Nanobody variants against the anti-sigma factor antagonist

The target is the anti-sigma factor antagonist.

Target sequence: MNINLDLEIIDDQLSKKLLLSGEIDAYTAPKLKEALLPLTKETGKEVIVDLENVKYMDSTGLGVFISALKSSKEHNSSFKLINLQERVERLFKITSLDKIMTIENSLRGGNK

Starting nanobody sequence: EVQLLESGGGLVQPGGSLRLSCAASGFNFSSELMYWVRQAPGKGPEWVSTIDGDEGIPYYADSVKGRFTISRDNSKNTLYLQMNSLRAEDTAVYYCAKILYDDGGDYPAYRGQGTLVTVSS

Here is the predicted structure of the unmutated complex.
Amino acid sequence: MNINLDLEIIDDQLSKKLLLSGEIDAYTAPKLKEALLPLTKETGKEVIVDLENVKYMDSTGLGVFISALKSSKEHNSSFKLINLQERVERLFKITSLDKIMTIENSLRGGNK
Amino acid sequence: EVQLLESGGGLVQPGGSLRLSCAASGFNFSSELMYWVRQAPGKGPEWVSTIDGDEGIPYYADSVKGRFTISRDNSKNTLYLQMNSLRAEDTAVYYCAKILYDDGGDYPAYRGQGTLVTVSS
């Protein structure tokens, strides 16, 4: 059974929010990139990727977000990730991509 | 059978250059994000640089930006780190690494034995 990634774009005057649900891997990353990169090319808008319902991601997903970050800088848009689950957040920390990307996890309790 | 083998380390004076290589096997190298981490004596591991598998976009720690260049040759399954303008604080064992995908949450289990870089006058 194939693993799917569902995505929904919520567009308002100041931001575009991409809601993701499912898994990000080599099979789904092309769909994500095709949807995400055009959003980062609009000057003056904030692109927000909501990862609340993404429980798994691999290096192909990280590559898509690296491309999005580069595109946002080239087009003077901004780009951030929100609501990362713990497993996905650890991938950014292991690779230190959390130091170059804007990540906001306000939905978590934060207790350890 | 993931295998990563670093080479190219050695003793070099401040201001000098070294090129590290990492021979990779046992996985689809061309699709994988690869990175370098280093560990100086008495310190924890420090990420140095990352390069993605798709477009080959590099990122660097602030401490090495402008001096180090990460690159890859997918036809040879080899990752490189060109280190220029070396400083004493760059002394460390350098490891190439790939992402660990399990849900244990620890740092990567897929790294080589490392190659020692010593920068000393």

All structures and changes in binding described here are computer predictions, not laboratory measurements.

1. Problem: What does L33Y+D52V+D106W do to the starting binder? Solution: Predicted binding is much weaker. In the starting design, binder L33 rests against target L62 and T95, binder D52 lies against target I66, and binder D106 grazes target I94. The variant cannot be placed reliably on the target, so its contacts are unknown and no single swap can be blamed. The starting design remains the template, the best design so far, from which the next variant is made.

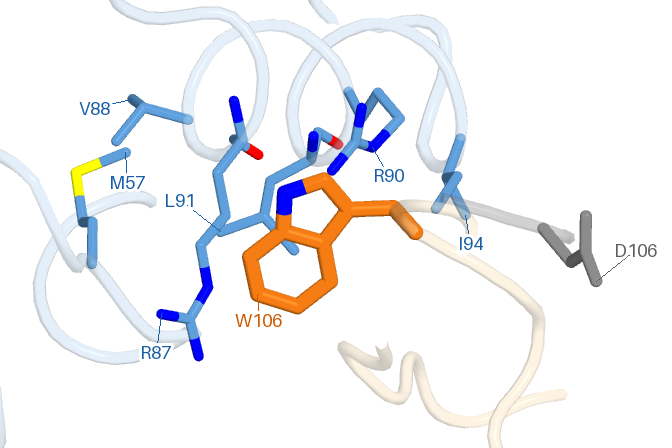
D106W is laid onto the earlier design's pose near target M57, R87, R90 and I94, with the old side chain gray, the new one orange and target residues blue. Only one of the repeated predictions is pictured each time, with dashes for its possible hydrogen bonds; some don't hold up in repeat predictions, and the text doesn't count them.

2. Problem: How does G104N in CDR3 fare? Solution: Predicted binding is about the same. Neither glycine nor asparagine keeps a steady contact with the target, so the added amide appears to have no partner. The swap is not kept.

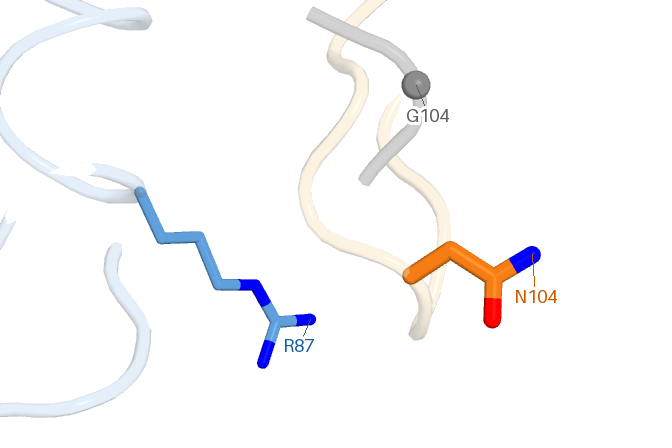
G104N is shown near target R87, with the old binder laid onto the new pose.

3. Problem: What happens when E55D shortens an acidic side chain in CDR2? Solution: Predicted binding is weaker. Like glutamate, aspartate forms a salt bridge with target K33 and a hydrogen bond to target S67, and binder Y107 even gains a hydrogen bond to target R87. These contacts do not explain the loss, though the longer glutamate may reach its partners with less strain. The template keeps E55.

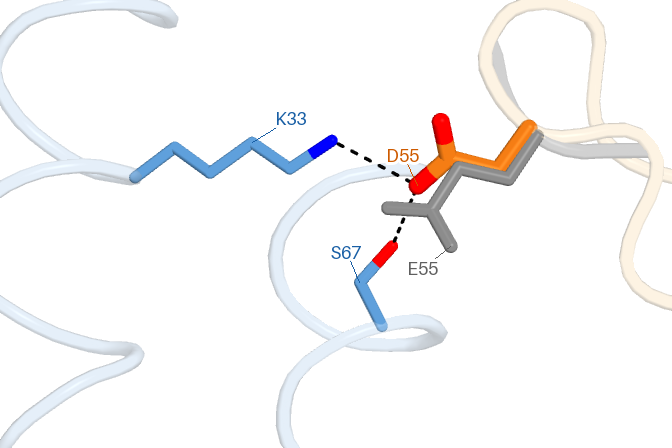
E55D is shown beside target K33 and S67.

4. Problem: What is the effect of D52S, also in CDR2? Solution: Predicted binding is stronger. Serine sits against target I66, as aspartate does. Elsewhere, binder Y59 gains a hydrogen bond to the backbone of target I66, while binder D54 loses its salt bridge with target K33. A small, neutral residue may let the loop settle more comfortably in this particular template. D52S is carried forward.

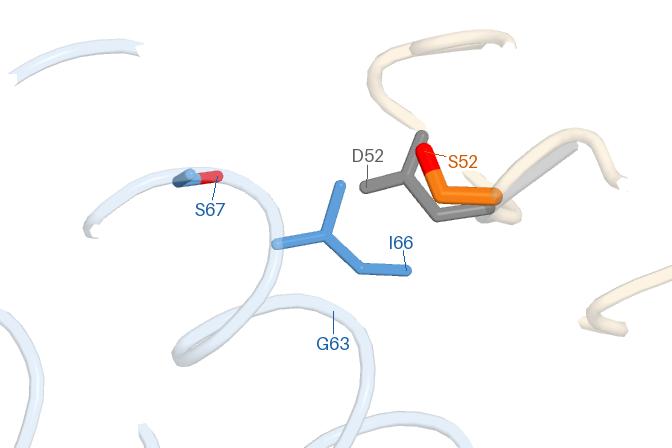
D52S is shown with target G63, I66 and S67.

5. Problem: How does Y59H+D102L+Y107L compare with the template? Solution: The variant is predicted to bind more weakly. In CDR2, Y59 covers target I66, L69 and I100 and bonds to the I66 backbone, whereas histidine keeps only I100. In CDR3, leucine at 107 still meets target R87 and L91, but gives up the tyrosine's contact with target Y56 and its hydrogen bond to the backbone of target M57. Binder position 102 merely trades a faint touch on target Y56 for one on R87. Losing the tyrosines is a plausible cause, though neither swap is isolated. The template stands.

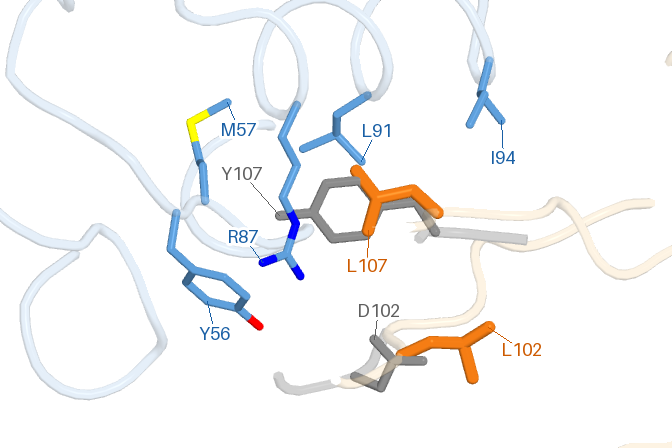
Y107L and D102L are shown among target Y56, M57, R87, L91 and I94.

6. Problem: What follows from S31I in CDR1? Solution: Binding is predicted to be stronger. Serine only brushes target S59, and isoleucine brushes both S59 and T60. The clearer change is nearby, where binder E32 and Y101 each gain a hydrogen bond to target S59. The larger side chain may therefore act indirectly, by helping these residues into position. S31I joins the template.

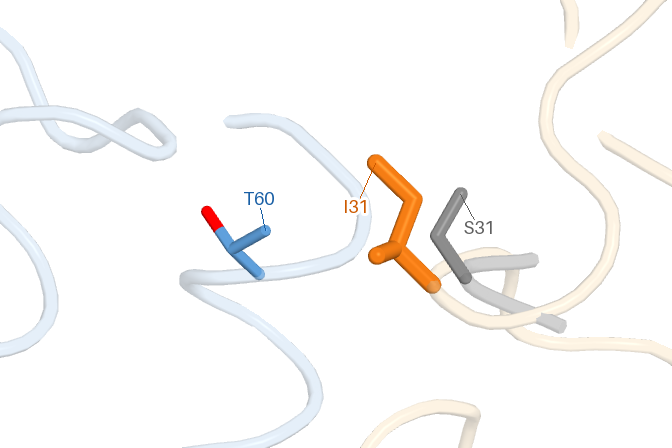
S31I is shown next to target T60.

7. Problem: What does I99V+L100N+G104N, all in CDR3, do? Solution: Predicted binding is essentially unchanged. Binder I99 lies against target L91, I94 and T95, while the shorter valine reaches only L91. Binder position 100 has no lasting contact before or after, and position 104 just skims target R87 in both designs. Either the lost packing matters little or the swaps offset one another. This variant is set aside.

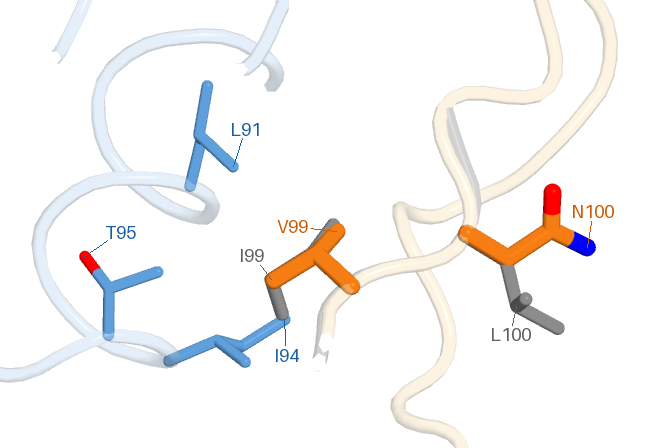
I99V and L100N are shown with target L91, I94 and T95.

8. Problem: What does I99V+P108S+A109E do in the same loop? Solution: Predicted binding is much stronger. Binder V99 again keeps only target L91. Binder S108 grazes target I94, where proline has no steady contact, and position 109 grazes I94 as either alanine or glutamate. Binder T50 loses its hydrogen bond to the backbone of target T95. The contacts do not account for the gain. Since I99V also appears in variant 7, the swaps at 108 and 109 may contribute, perhaps by changing the shape of the loop, but none is tested alone. All three swaps enter the template.

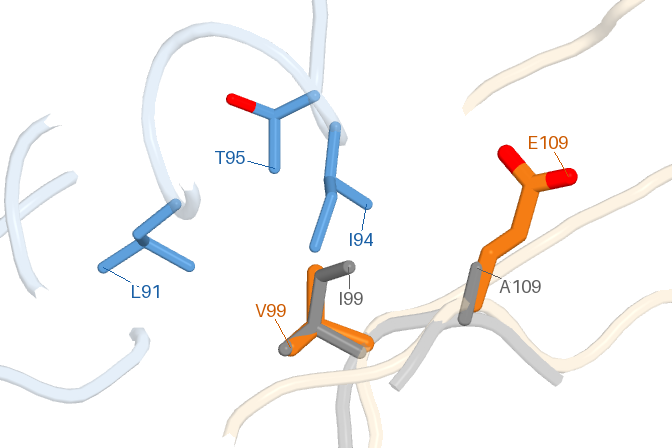
I99V and A109E are shown near target L91, I94 and T95.

9. Problem: How does the template respond to E32Q+I57Q+D106W? Solution: Predicted binding becomes far weaker. Binder E32 hydrogen-bonds to target S59, but glutamine hardly reaches it, and binder Y101 also loses a hydrogen bond to that serine. Binder I57 spans target I66, S67 and K70, while glutamine meets only I66. At binder position 106, tryptophan replaces a salt bridge to target R90 with packing, and the backbone of binder Y107 gains a hydrogen bond to that arginine. Any of the losses could contribute. None of the swaps is kept.

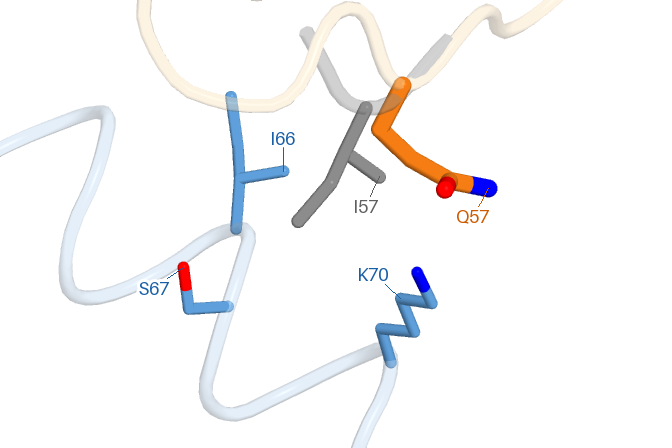
I57Q is shown beside target I66, S67 and K70.

10. Problem: What comes of L33N+T50V+E55L? Solution: Much weaker binding is predicted. Binder N33 keeps the backbone hydrogen bond to target S59 and adds a bond to that serine's backbone, but loses the leucine's packing against target L62 and T95. Binder L55 cannot form the glutamate's salt bridge with target K33 or its hydrogen bond to S67. Binder position 50 makes only light contact either way. The backbone of binder I31 gains a bond to target S59, while binder Y101 loses one. The likely cost is a polar group at a greasy site together with a greasy group at a charged site, in unknown shares. The template is unchanged.

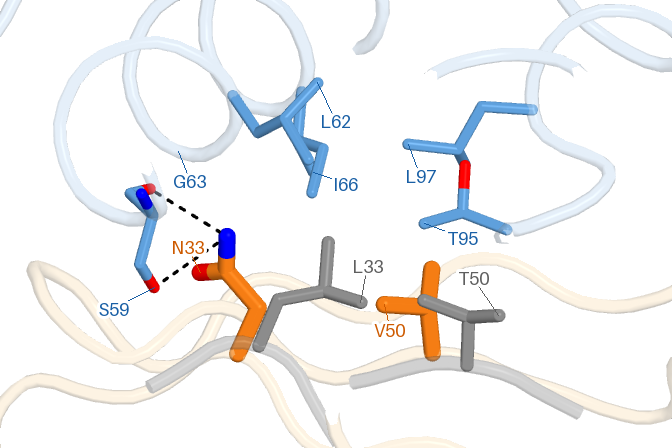
L33N and T50V are shown with target S59, L62, I66, T95 and L97.

11. Problem: What happens when Y107F removes a hydroxyl from CDR3? Solution: Predicted binding is weaker. The tyrosine nestles against target Y56, R87 and L91 and hydrogen-bonds to the backbone of target M57. Phenylalanine loses Y56 and M57 and instead lies against target R87, R90, L91 and I94, with a backbone hydrogen bond to R90. This single swap suggests that the hydroxyl anchors the ring in a way the new packing cannot replace. Y107 stays.

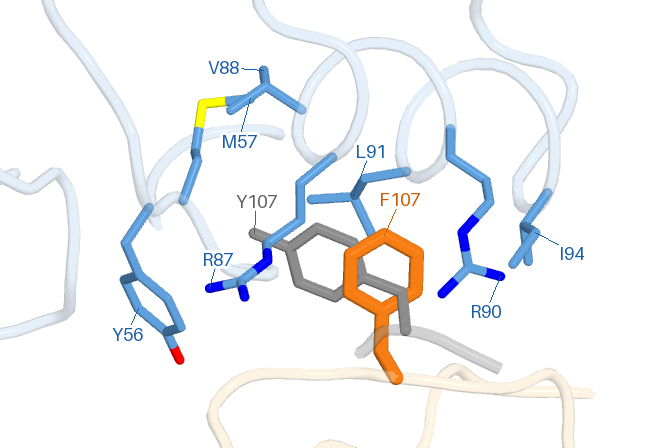
Y107F is shown among target Y56, M57, R87, R90, L91 and I94.

12. Problem: How does L33W+S108L+E109V fare? Solution: It is predicted to bind far more weakly. In the template, binder L33 fits against target L62 and T95 and bonds through its backbone to target S59, while binder S108 and E109 skim target I94. No dependable arrangement emerges for the variant. The same is true of variant 1, which also puts a large aromatic residue at binder position 33, so crowding there is a reasonable guess, although both variants carry other swaps. The template is retained.

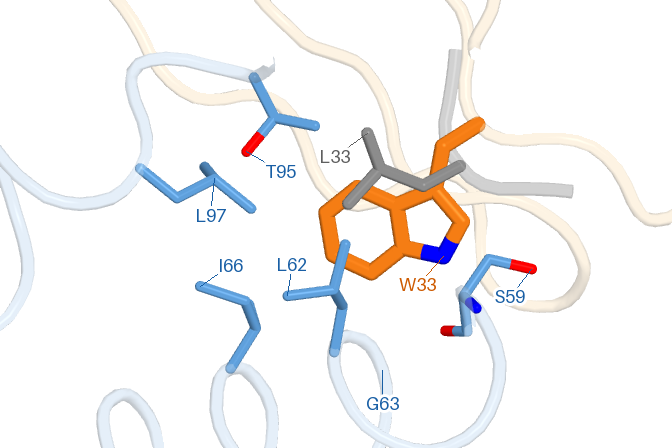
L33W is shown near target S59, L62, G63, I66, T95 and L97.

13. Problem: What is the effect of I31L in CDR1? Solution: Predicted binding hardly moves. In the current template, binder I31 rests on target T60, whereas leucine only brushes target S59. That particular contact with T60 thus seems dispensable, at least when a similar hydrophobic residue takes over. The template keeps I31.

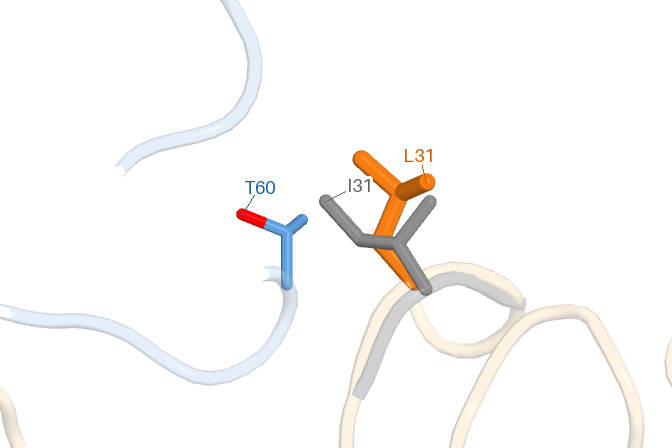
I31L is shown beside target T60.

14. Problem: What does a bulky ring in CDR2, D54W, do? Solution: Predicted binding stays about level. Binder D54 has no stable contact in this template, and tryptophan reaches target A29 and T60. The extra packing brings no clear benefit, perhaps because it lies at the rim of the interface. The swap is not adopted.

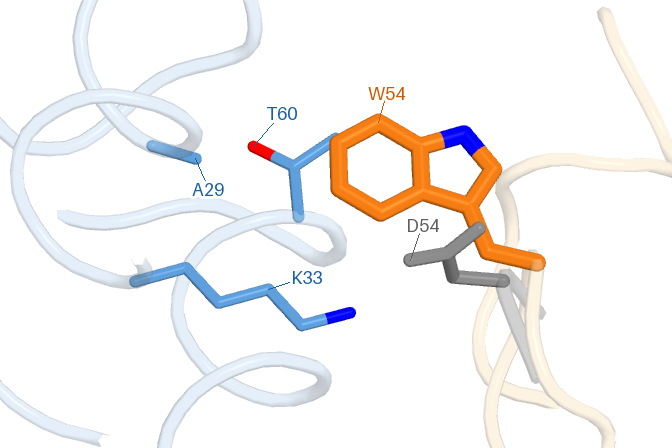
D54W is shown with target A29, K33 and T60.

15. Problem: What does a small polar residue at the same place, D54S, do? Solution: Again, predicted binding is about the same. Neither aspartate nor serine holds a contact with the target. With acidic, aromatic and small polar residues all faring alike, binder position 54 appears tolerant. D54 remains.

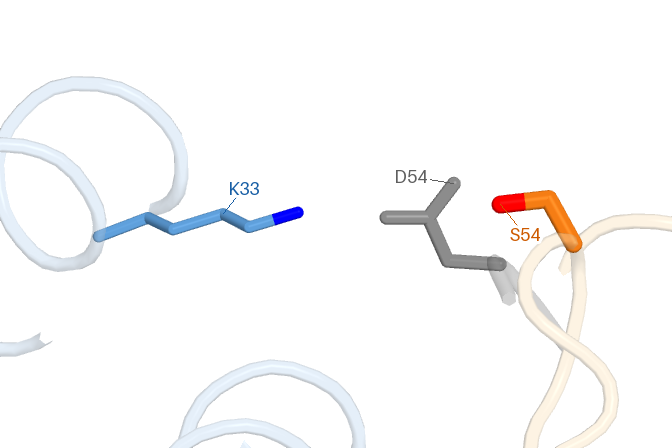
D54S is shown near target K33.

16. Problem: How does V99L in CDR3 compare with the template? Solution: Weaker binding is predicted. Leucine reaches target L91, I94 and T95, where valine meets only L91, but binder Y101 loses its packing against target S59 and L91. Leucine may gain its contacts by nudging that tyrosine aside. Shape could matter as well as size, since the equally large isoleucine reaches the same target residues in earlier templates. V99 is retained.

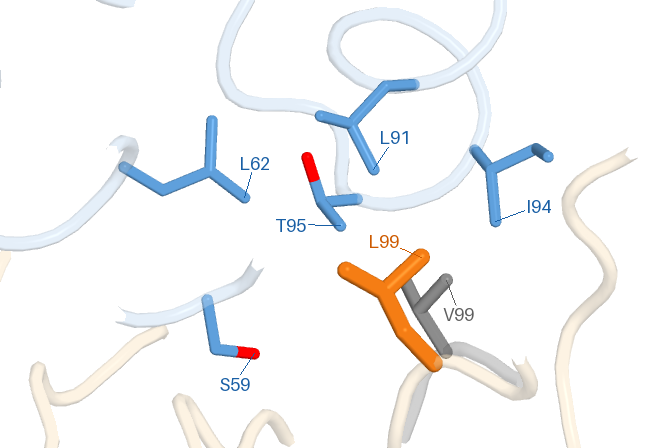
V99L is shown among target S59, L62, L91, I94 and T95.

17. Problem: What follows from E32L in CDR1? Solution: Predicted binding is much weaker. Leucine cannot make the glutamate's hydrogen bond to target S59 and only grazes it, and binder Y101 loses a hydrogen bond to the same serine. Because this swap stands alone, it points to binder E32 as a support for the polar network around target S59. Variant 9, which includes E32Q, loses the same bonds and fits this reading. The template keeps E32.

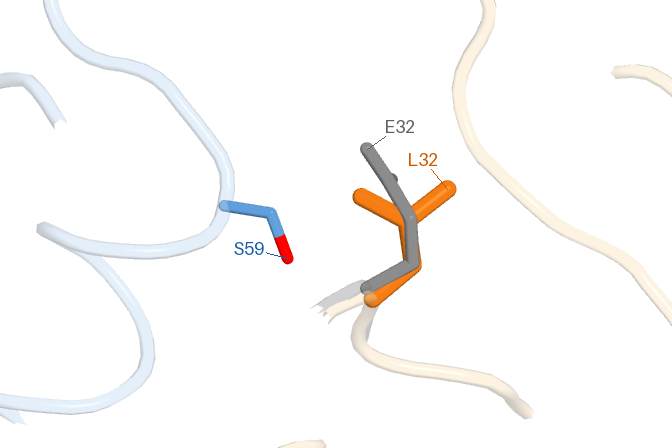
E32L is shown next to target S59.

18. Problem: What comes of I57Y+Y59V+E109I? Solution: Predicted binding is weaker. Binder Y57 keeps target S67 and K70 but loses I66, and binder V59 keeps target I100 but loses I66 and L69. Binder I109 now presses on target I94, and binder T50 on target L97. Meanwhile, binder L33 loses target T95, and binder E55 loses its hydrogen bond to target S67. Uncovering the hydrophobic patch at target I66 and L69 may outweigh the gains, though the swaps cannot be separated. The template stands.

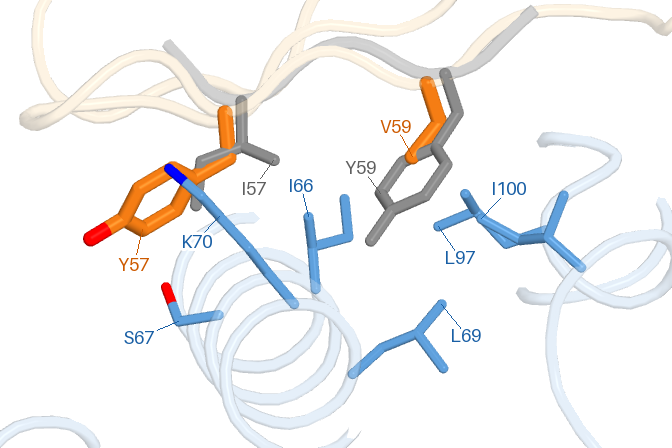
Y59V and I57Y are shown with target I66, S67, L69, K70, L97 and I100.

19. Problem: What happens when S52D restores the starting residue in CDR2? Solution: Predicted binding is about unchanged. Serine lies against target I66, while aspartate meets both G63 and I66, and binder D106 gains packing against target R90. The advantage of serine in variant 4 therefore seems to depend on the rest of the binder, which has since changed in CDR1 and CDR3. The template keeps S52.

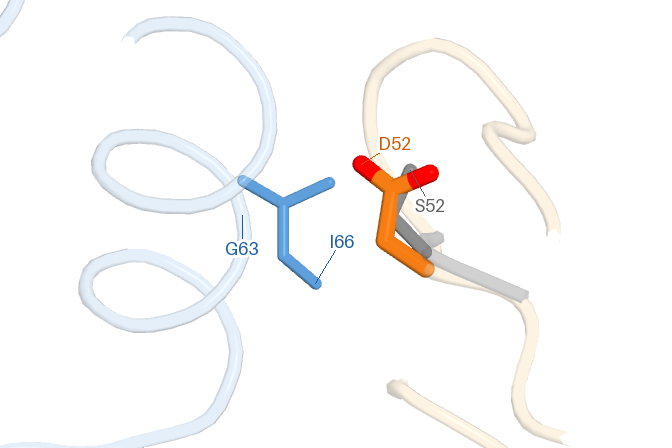
S52D is shown beside target G63 and I66.

The best design overall is variant 8, which carries S31I+D52S+I99V+P108S+A109E and is predicted to bind much more strongly than the starting nanobody.

Final sequence: EVQLLESGGGLVQPGGSLRLSCAASGFNFSIELMYWVRQAPGKGPEWVSTISGDEGIPYYADSVKGRFTISRDNSKNTLYLQMNSLRAEDTAVYYCAKVLYDDGGDYSEYRGQGTLVTVSS

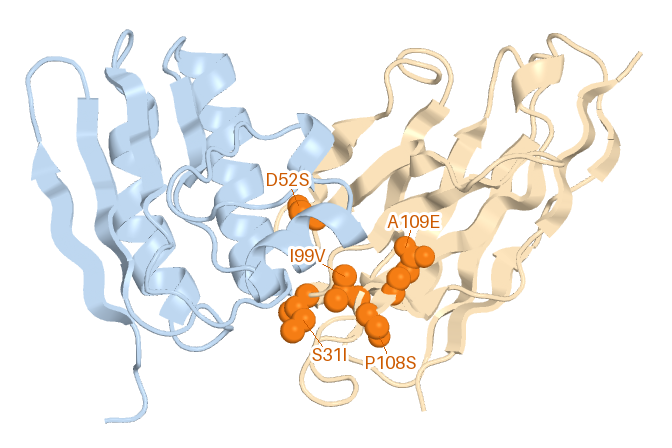
The whole final complex is shown with the target pale blue, the binder pale orange and the side chains that differ from the start as orange spheres.

The predictions favor a binder that surrounds target S59 with hydrogen bonds, supplied by binder E32, Y101 and the backbone of L33. They also favor matched polar partners elsewhere: a full-length glutamate at binder position 55 for target K33 and S67, and a tyrosine at binder position 107, whose hydroxyl can reach the backbone of target M57. Binder D106 pairs with target R90, although its contribution is never tested alone.

On the target's hydrophobic surface, the predictions favor a close fit over bulk. Binder L33 covers target L62 and T95, binder V99 meets target L91, and binder I57 and Y59 together cover target I66, L69, K70 and I100. Binder Y35 and W47, which are never varied, add contacts around target I94, T95, S96 and I100. Isoleucine or leucine suits binder position 31, and S108 and E109 are favored as a set with V99. Binder position 54 is permissive, and position 52 accepts serine or aspartate in the final design.

The single swaps that the predictions argue against are leucine at binder position 32 or 99, aspartate at 55 and phenylalanine at 107. With less certainty, because the evidence comes from combined swaps, they also discourage aromatic or polar residues at binder position 33, smaller residues at 59 and the replacement of I57. Added packing tends to bring no predicted gain when it disturbs the contacts around target S59 or M57.